A binder to this site on the DUF4440 domain-containing protein from Actinomycetes had to solve a mixed chemical problem. The surface, built largely from loops and strands, presented proline rings and hydrophobic side chains alongside polar groups and charges of both signs. Burying nonpolar surface is favorable, but any polar group that loses its water in the process needs a new partner.

Target sequence: MTEQIYALWQRMEQGWALGDGAAFASVFAEDVDFVTVRGEELFGRRAVAAGHSQLFAGPYRDTKLTAEISLIRPLNSEISVVHVTSSIAPAGISTHAQAVVVRREGGWEIAAFHNMIPKGKS

Starting binder sequence: SFEDFLSPKEKIILAALRFWIAVLEFELEKVKKRPGHPPGEPPSEEEIADVVDFVLLLMRFFVESYFGN

In silico complex, binder last:
Amino acid sequence: MTEQIYALWQRMEQGWALGDGAAFASVFAEDVDFVTVRGEELFGRRAVAAGHSQLFAGPYRDTKLTAEISLIRPLNSEISVVHVTSSIAPAGISTHAQAVVVRREGGWEIAAFHNMIPKGKS
Amino acid sequence: SFEDFLSPKEKIILAALRFWIAVLEFELEKVKKRPGHPPGEPPSEEEIADVVDFVLLLMRFFVESYFGN
Repeated sequence: MTEQIYALWQRMEQGWALGDGAAFASVFAEDVDFVTVRGEELFGRRAVAAGHSQLFAGPYRDTKLTAEISLIRPLNSEISVVHVTSSIAPAGISTHAQAVVVRREGGWEIAAFHNMIPKGKS
Repeated sequence: SFEDFLSPKEKIILAALRFWIAVLEFELEKVKKRPGHPPGEPPSEEEIADVVDFVLLLMRFFVESYFGN
């Protein structure tokens, strides 16, 4: 269970390293609720893929994402809340996210993902 | 390239500068392409200020993280 949840972020890191928006977005539910660090709301895996493909062609070009999960809190056997800190190198950005991960027939996926930049925690 | 002669600190600062410029350009282009934005018009003063505020937040975070306590 926990290992499968960590694997979602490993796949996300791999998609980022490739600059591949579809690979990056593959960890999210088809109908994911995704909020960017700008507060932009993206609805659905396709919107997440398209948005990140644009970022990988621009500001996120030649960057590496490293994610550190700080909390996995099961709400039940099929739903967990995850807190993660992500670092984007070499740009030097760190972000926090709260995610809701759900177990589906095909495995775990991210159903909600809310990013922020931690203002008071430099 | 000249980058081969930069110190580790200089490389990090250069990467941050390039990133901030890229974010500014990217976000301002997104504003111009939004549905309802007048074609061929530049972003409004409010839209520019919003993007600038975001870039300044990124800059502040970098300074506090890299040079802070």

The structures and the effect of every edit were inferred by computation, not measured. The 69-residue minibinder, the initial working design, met the target with two helices. Helix 1 lay over target P59 and its neighbors, while helix 2 reached target V37, R38, S94 and I117. Each mutant was made from the working design and compared with it, and edits were carried forward only when the prediction improved.

A16→M was predicted to impair binding. The alanine, on helix 1, only grazed target A91, and the mutant could not be placed confidently on the target. There may have been too little room for a long side chain.

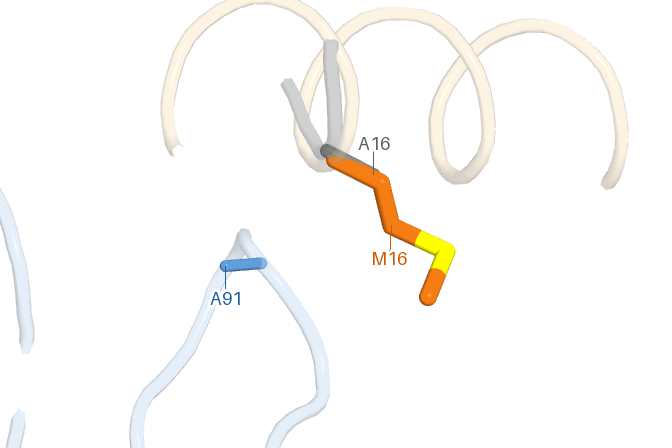
A16→M beside target A91, with the old side chain in gray, the new one in orange and the target in blue. Dashes in these pictures mark polar contacts in a single prediction; the description keeps to bonds found in a majority of the models.

With E64→W, the modelled interaction got weaker. This helix 2 glutamate had made glancing contact with target K119. No reliable binding geometry emerged for the mutant, but a bulky, neutral indole plausibly suited the nearby lysine less than a carboxylate did.

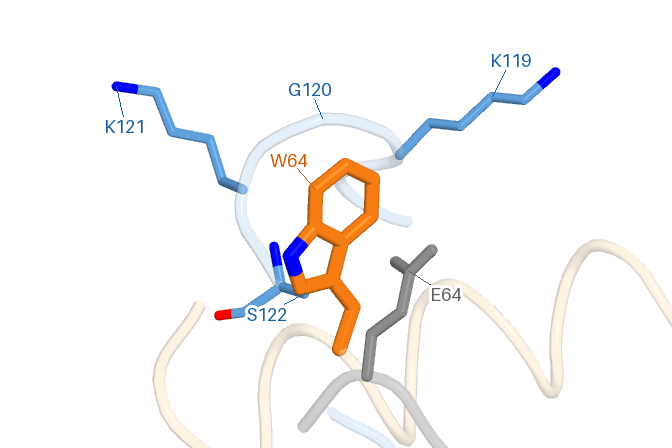
E64→W, overlaid on the working design's pose, near target K119, G120, K121 and S122.

A22→W + L57→F was predicted to be deleterious. Binder A22 had rested against target P59, while L57 on helix 2 brushed target I117. Both edits added aromatic bulk, so crowding was possible, but the complex was uncertain and neither edit could be blamed alone.

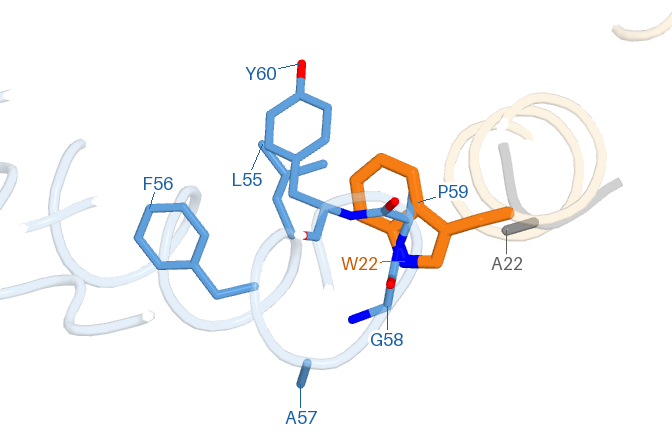
A22→W, overlaid on the working design's pose, with target residues L55 through Y60.

K30→H + E64→H was expected to reduce affinity. Binder K30, on helix 1, had formed a salt bridge with target E40, and binder E64 lay near target K119. Histidine is mostly uncharged at neutral pH, so the pair probably gave up electrostatic attraction, although its new contacts could not be established.

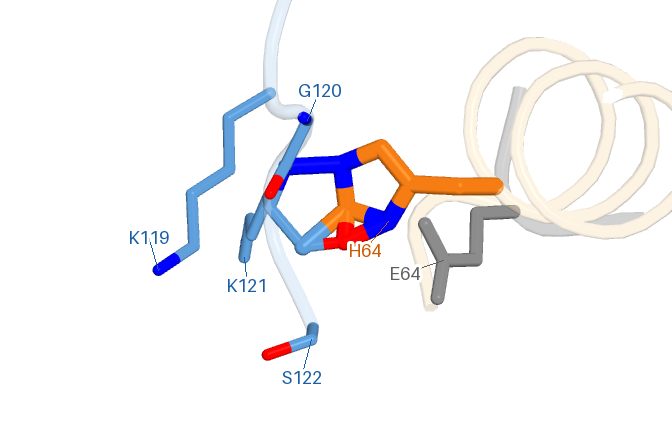
E64→H near target residues K119 through S122.

F19→Y was predicted to weaken binding. This helix 1 phenylalanine had nestled among target P59, Y60, A91 and I93, whereas the mutant found no convincing placement. Tyrosine adds only a hydroxyl, but burying that group without a hydrogen-bond partner is costly, which may have mattered here.

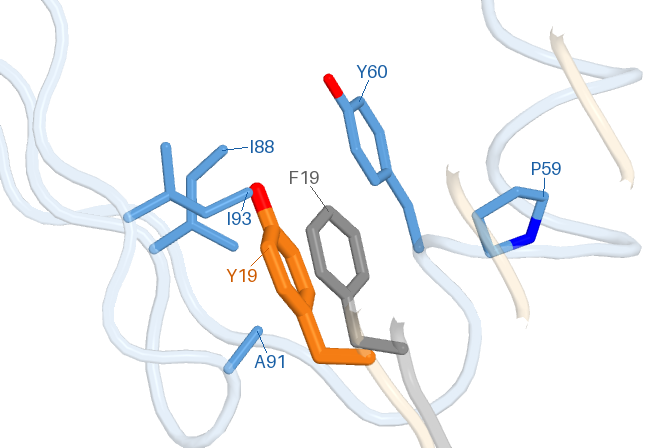
F19→Y, overlaid on the working design's pose, among target P59, Y60, I88, A91 and I93.

The modelled interaction weakened with A22→M + K30→H. One edit lengthened the small side chain facing target P59, and the other removed the lysine paired with target E40. Either could have been responsible, and there was no dependable structure to consult.

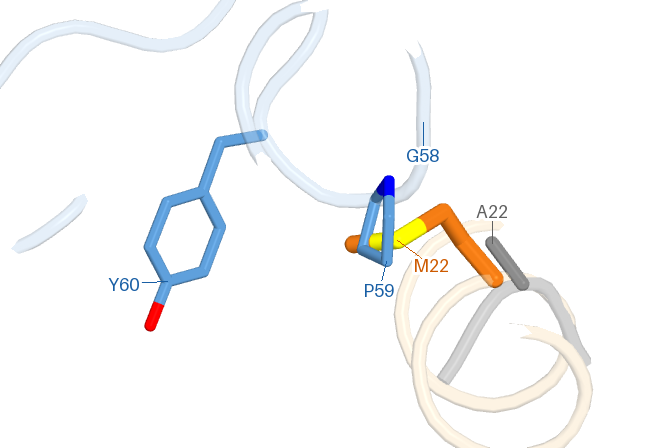
A22→M, overlaid on the working design's pose, beside target G58, P59 and Y60.

A22→V, made alone, was predicted to impair binding. The mutant's position on the target was unresolved. Since even valine was disfavored, and the tryptophan and methionine mutants had also lost ground, alanine's methyl group may already have filled the space against target P59.

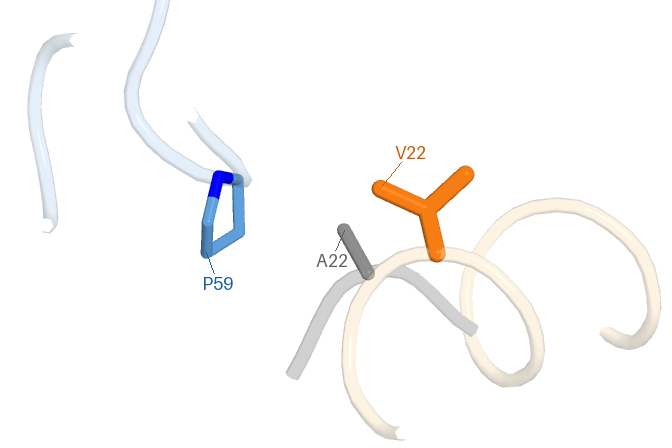
A22→V next to target P59.

F54→Y was predicted to be deleterious. The original ring, on helix 2, lay against target V37 and R38, whose side chain offers nonpolar carbons as well as a charge. The added hydroxyl may have fitted poorly there, though the mutant's contacts were too uncertain to tell.

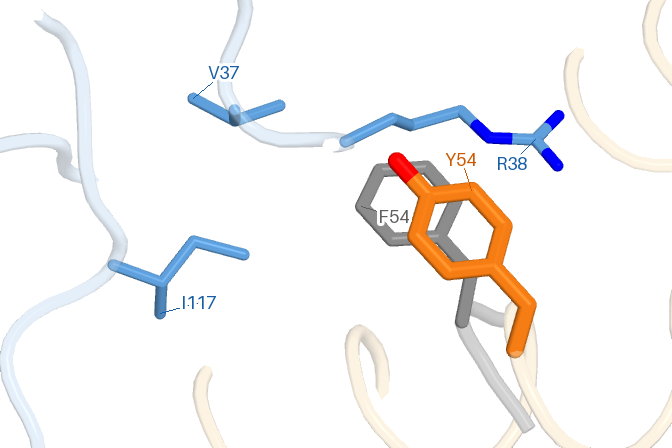
F54→Y with target V37, R38 and I117.

For F26→M + L58→M, the prediction was weaker binding. Binder F26 on helix 1 had covered target Q54, L55 and P59, while L58 on helix 2 lightly touched target I93 and I117. Flexible methionines may have matched these surfaces less well, but no trustworthy complex emerged and the two effects could not be separated.

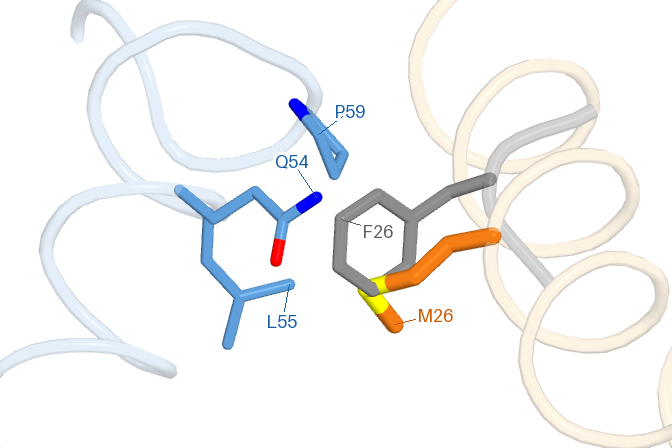
F26→M beside target Q54, L55 and P59.

A16→V was expected to reduce affinity. Like methionine, valine enlarged a residue at the margin of target A91 and left the binding mode unclear. Together the two results suggested that this position needed to stay small.

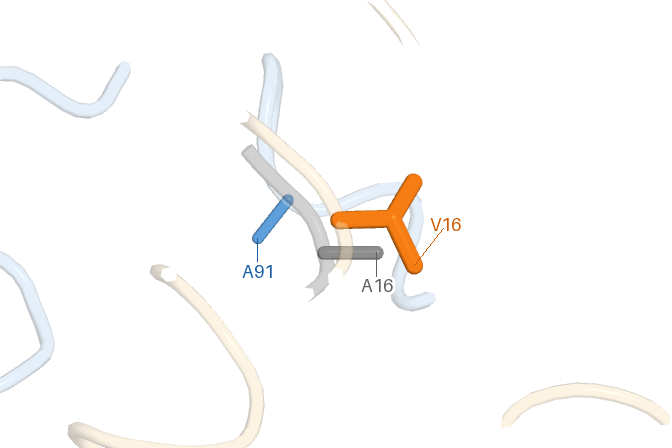
A16→V, overlaid on the working design's pose, near target A91.

F26→N was predicted to weaken binding. A short polar amide probably could not replace the broad ring that had covered target Q54, L55 and P59, although the asparagine's own contacts remained undefined.

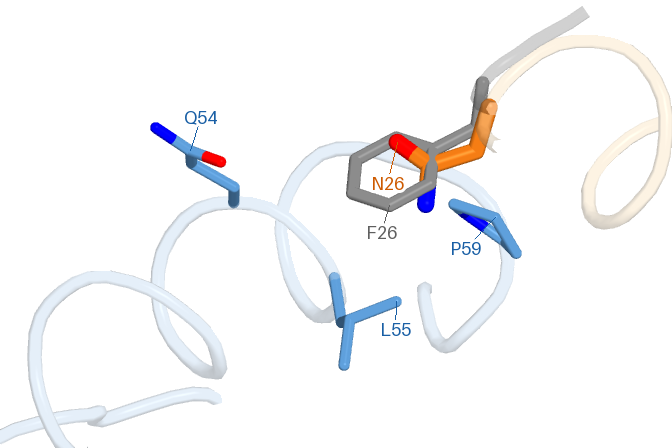
F26→N, overlaid on the working design's pose, with target Q54, L55 and P59.

F61→Q was predicted to improve binding, and this mutant became the working design. The phenylalanine on helix 2 had leaned on target I93, S94 and I117. Glutamine kept the contact with target S94 and added a hydrogen bond to its backbone. Meanwhile, binder L57 settled against target I117, and binder L58 against target I93. The slimmer amide seemed to satisfy a polar group on the strand while letting the leucines take over the nonpolar packing.

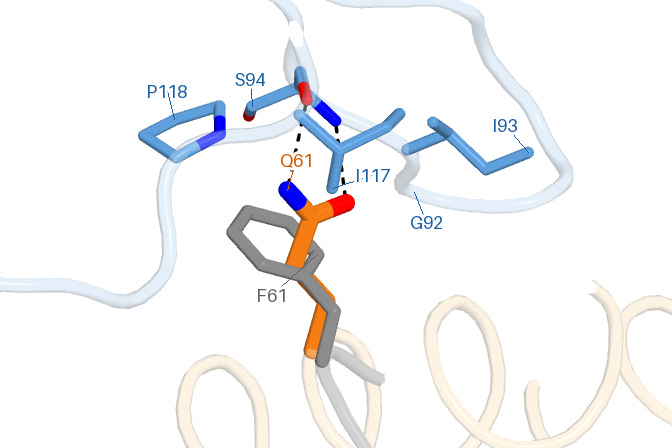
F61→Q among target G92, I93, S94, I117 and P118.

F26→Y was predicted to be neutral and was not kept. Tyrosine covered target Q54, L55 and P59 just as phenylalanine had, suggesting that the ring did the work and the hydroxyl was simply tolerated.

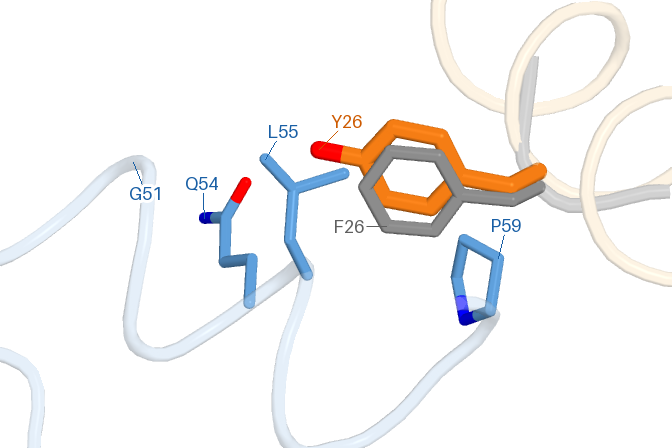
F26→Y beside target G51, Q54, L55 and P59.

With F19→Y + E27→I, the modelled interaction got much weaker. Besides altering the ring lodged among target P59, Y60, A91 and I93, this mutant removed a helix 1 glutamate that lay against target R38 and formed a salt bridge with it. No credible bound arrangement remained. F19→Y had been unfavorable alone in the starting binder, and losing the charge pair may have compounded the damage.

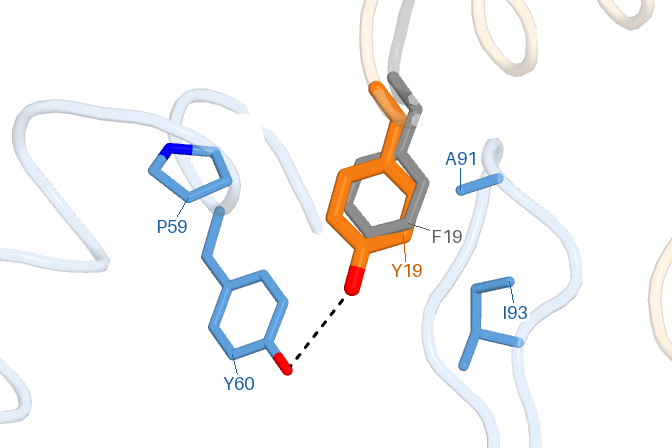
F19→Y among target P59, Y60, A91 and I93.

I12→L + W20→F was predicted to strengthen binding, and both edits joined Q61 in the working design. Neither helix 1 residue had touched the target consistently before. Now binder L12 rested on target P90, a contact that binder A15 lost, and binder F20 skimmed target I93. Elsewhere, binder Q61 gained packing against target I93, while binder S65 and Y66 formed hydrogen bonds to the backbone of target G92 and P90, respectively. The pair may have let helix 2 seat better, but neither edit was tested alone.

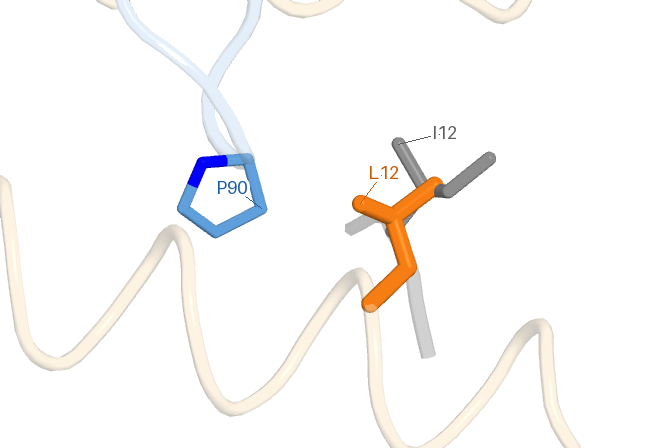
I12→L next to target P90.

F54→W + F62→D was expected to reduce affinity sharply. On helix 2 of the working design, F54 contacted target V37, R38 and I117, and F62 lay against target A91. The mutant had no well-defined position on the target. An oversized ring, a charge facing nonpolar surface, or both could have caused the loss.

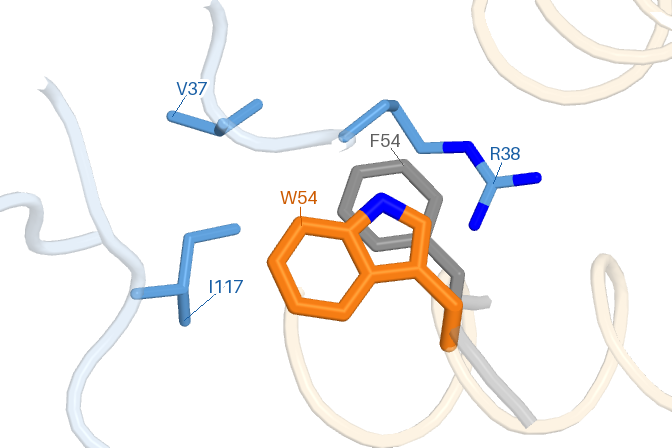
F54→W, overlaid on the working design's pose, with target V37, R38 and I117.

F26→L was predicted to impair binding. Leucine still reached target Q54, L55 and P59, but its smaller side chain probably covered them less fully than a ring. Binder E27 also came close to target E40, a potentially repulsive pairing of negative charges.

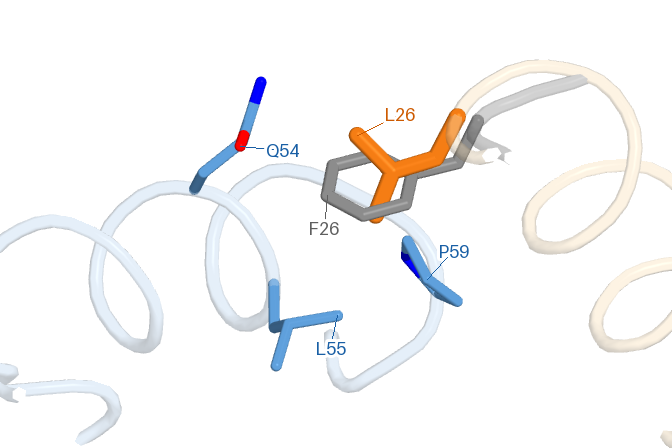
F26→L beside target Q54, L55 and P59.

The best design overall carried I12→L + W20→F + F61→Q. It was predicted to bind far better than the starting binder, with moderate confidence in the modelled interface.

Final binder sequence: SFEDFLSPKEKLILAALRFFIAVLEFELEKVKKRPGHPPGEPPSEEEIADVVDFVLLLMRQFVESYFGN

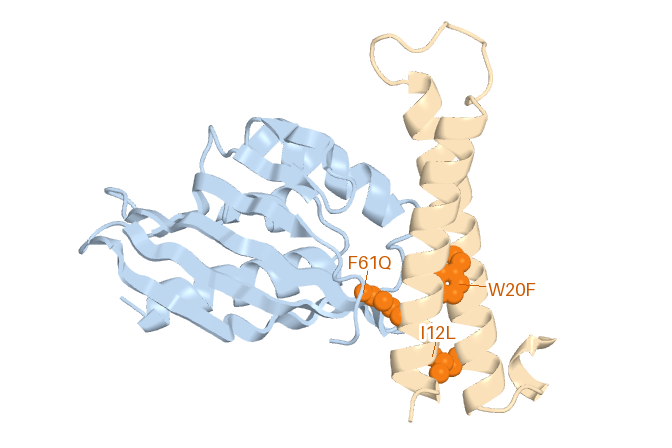
The whole final complex, with the target in pale blue, the binder in pale orange and the side chains that differ from the start as orange spheres.

Taken together, the predictions favored a closely fitted nonpolar interface supported by specific polar contacts. On binder helix 1, that meant phenylalanine at 19, a small alanine at 22 and phenylalanine or tyrosine at 26, gathered with V23 around target P59, plus the L12 and F20 pair. On binder helix 2, they favored phenylalanine at 54 against target V37 and R38, and glutamine at 61 bonded to the backbone of target S94. Binder L57, L58 and F62 supplied further packing, and binder S65 and Y66 further hydrogen bonds to the target backbone.

The favored design also retained salt bridges from binder E27 and D50 to target R38 and from binder K30 to target E40, although none was tested in isolation and binder R34 remained near the like charge of target R38. The predictions argued against enlarging binder positions 16 and 22, adding a hydroxyl at 19 or 54, giving up the ring at 26 or placing tryptophan at 64. More tentatively, since the evidence came from paired edits, they disfavored removing the charges at 27 and 30 or introducing one at 62.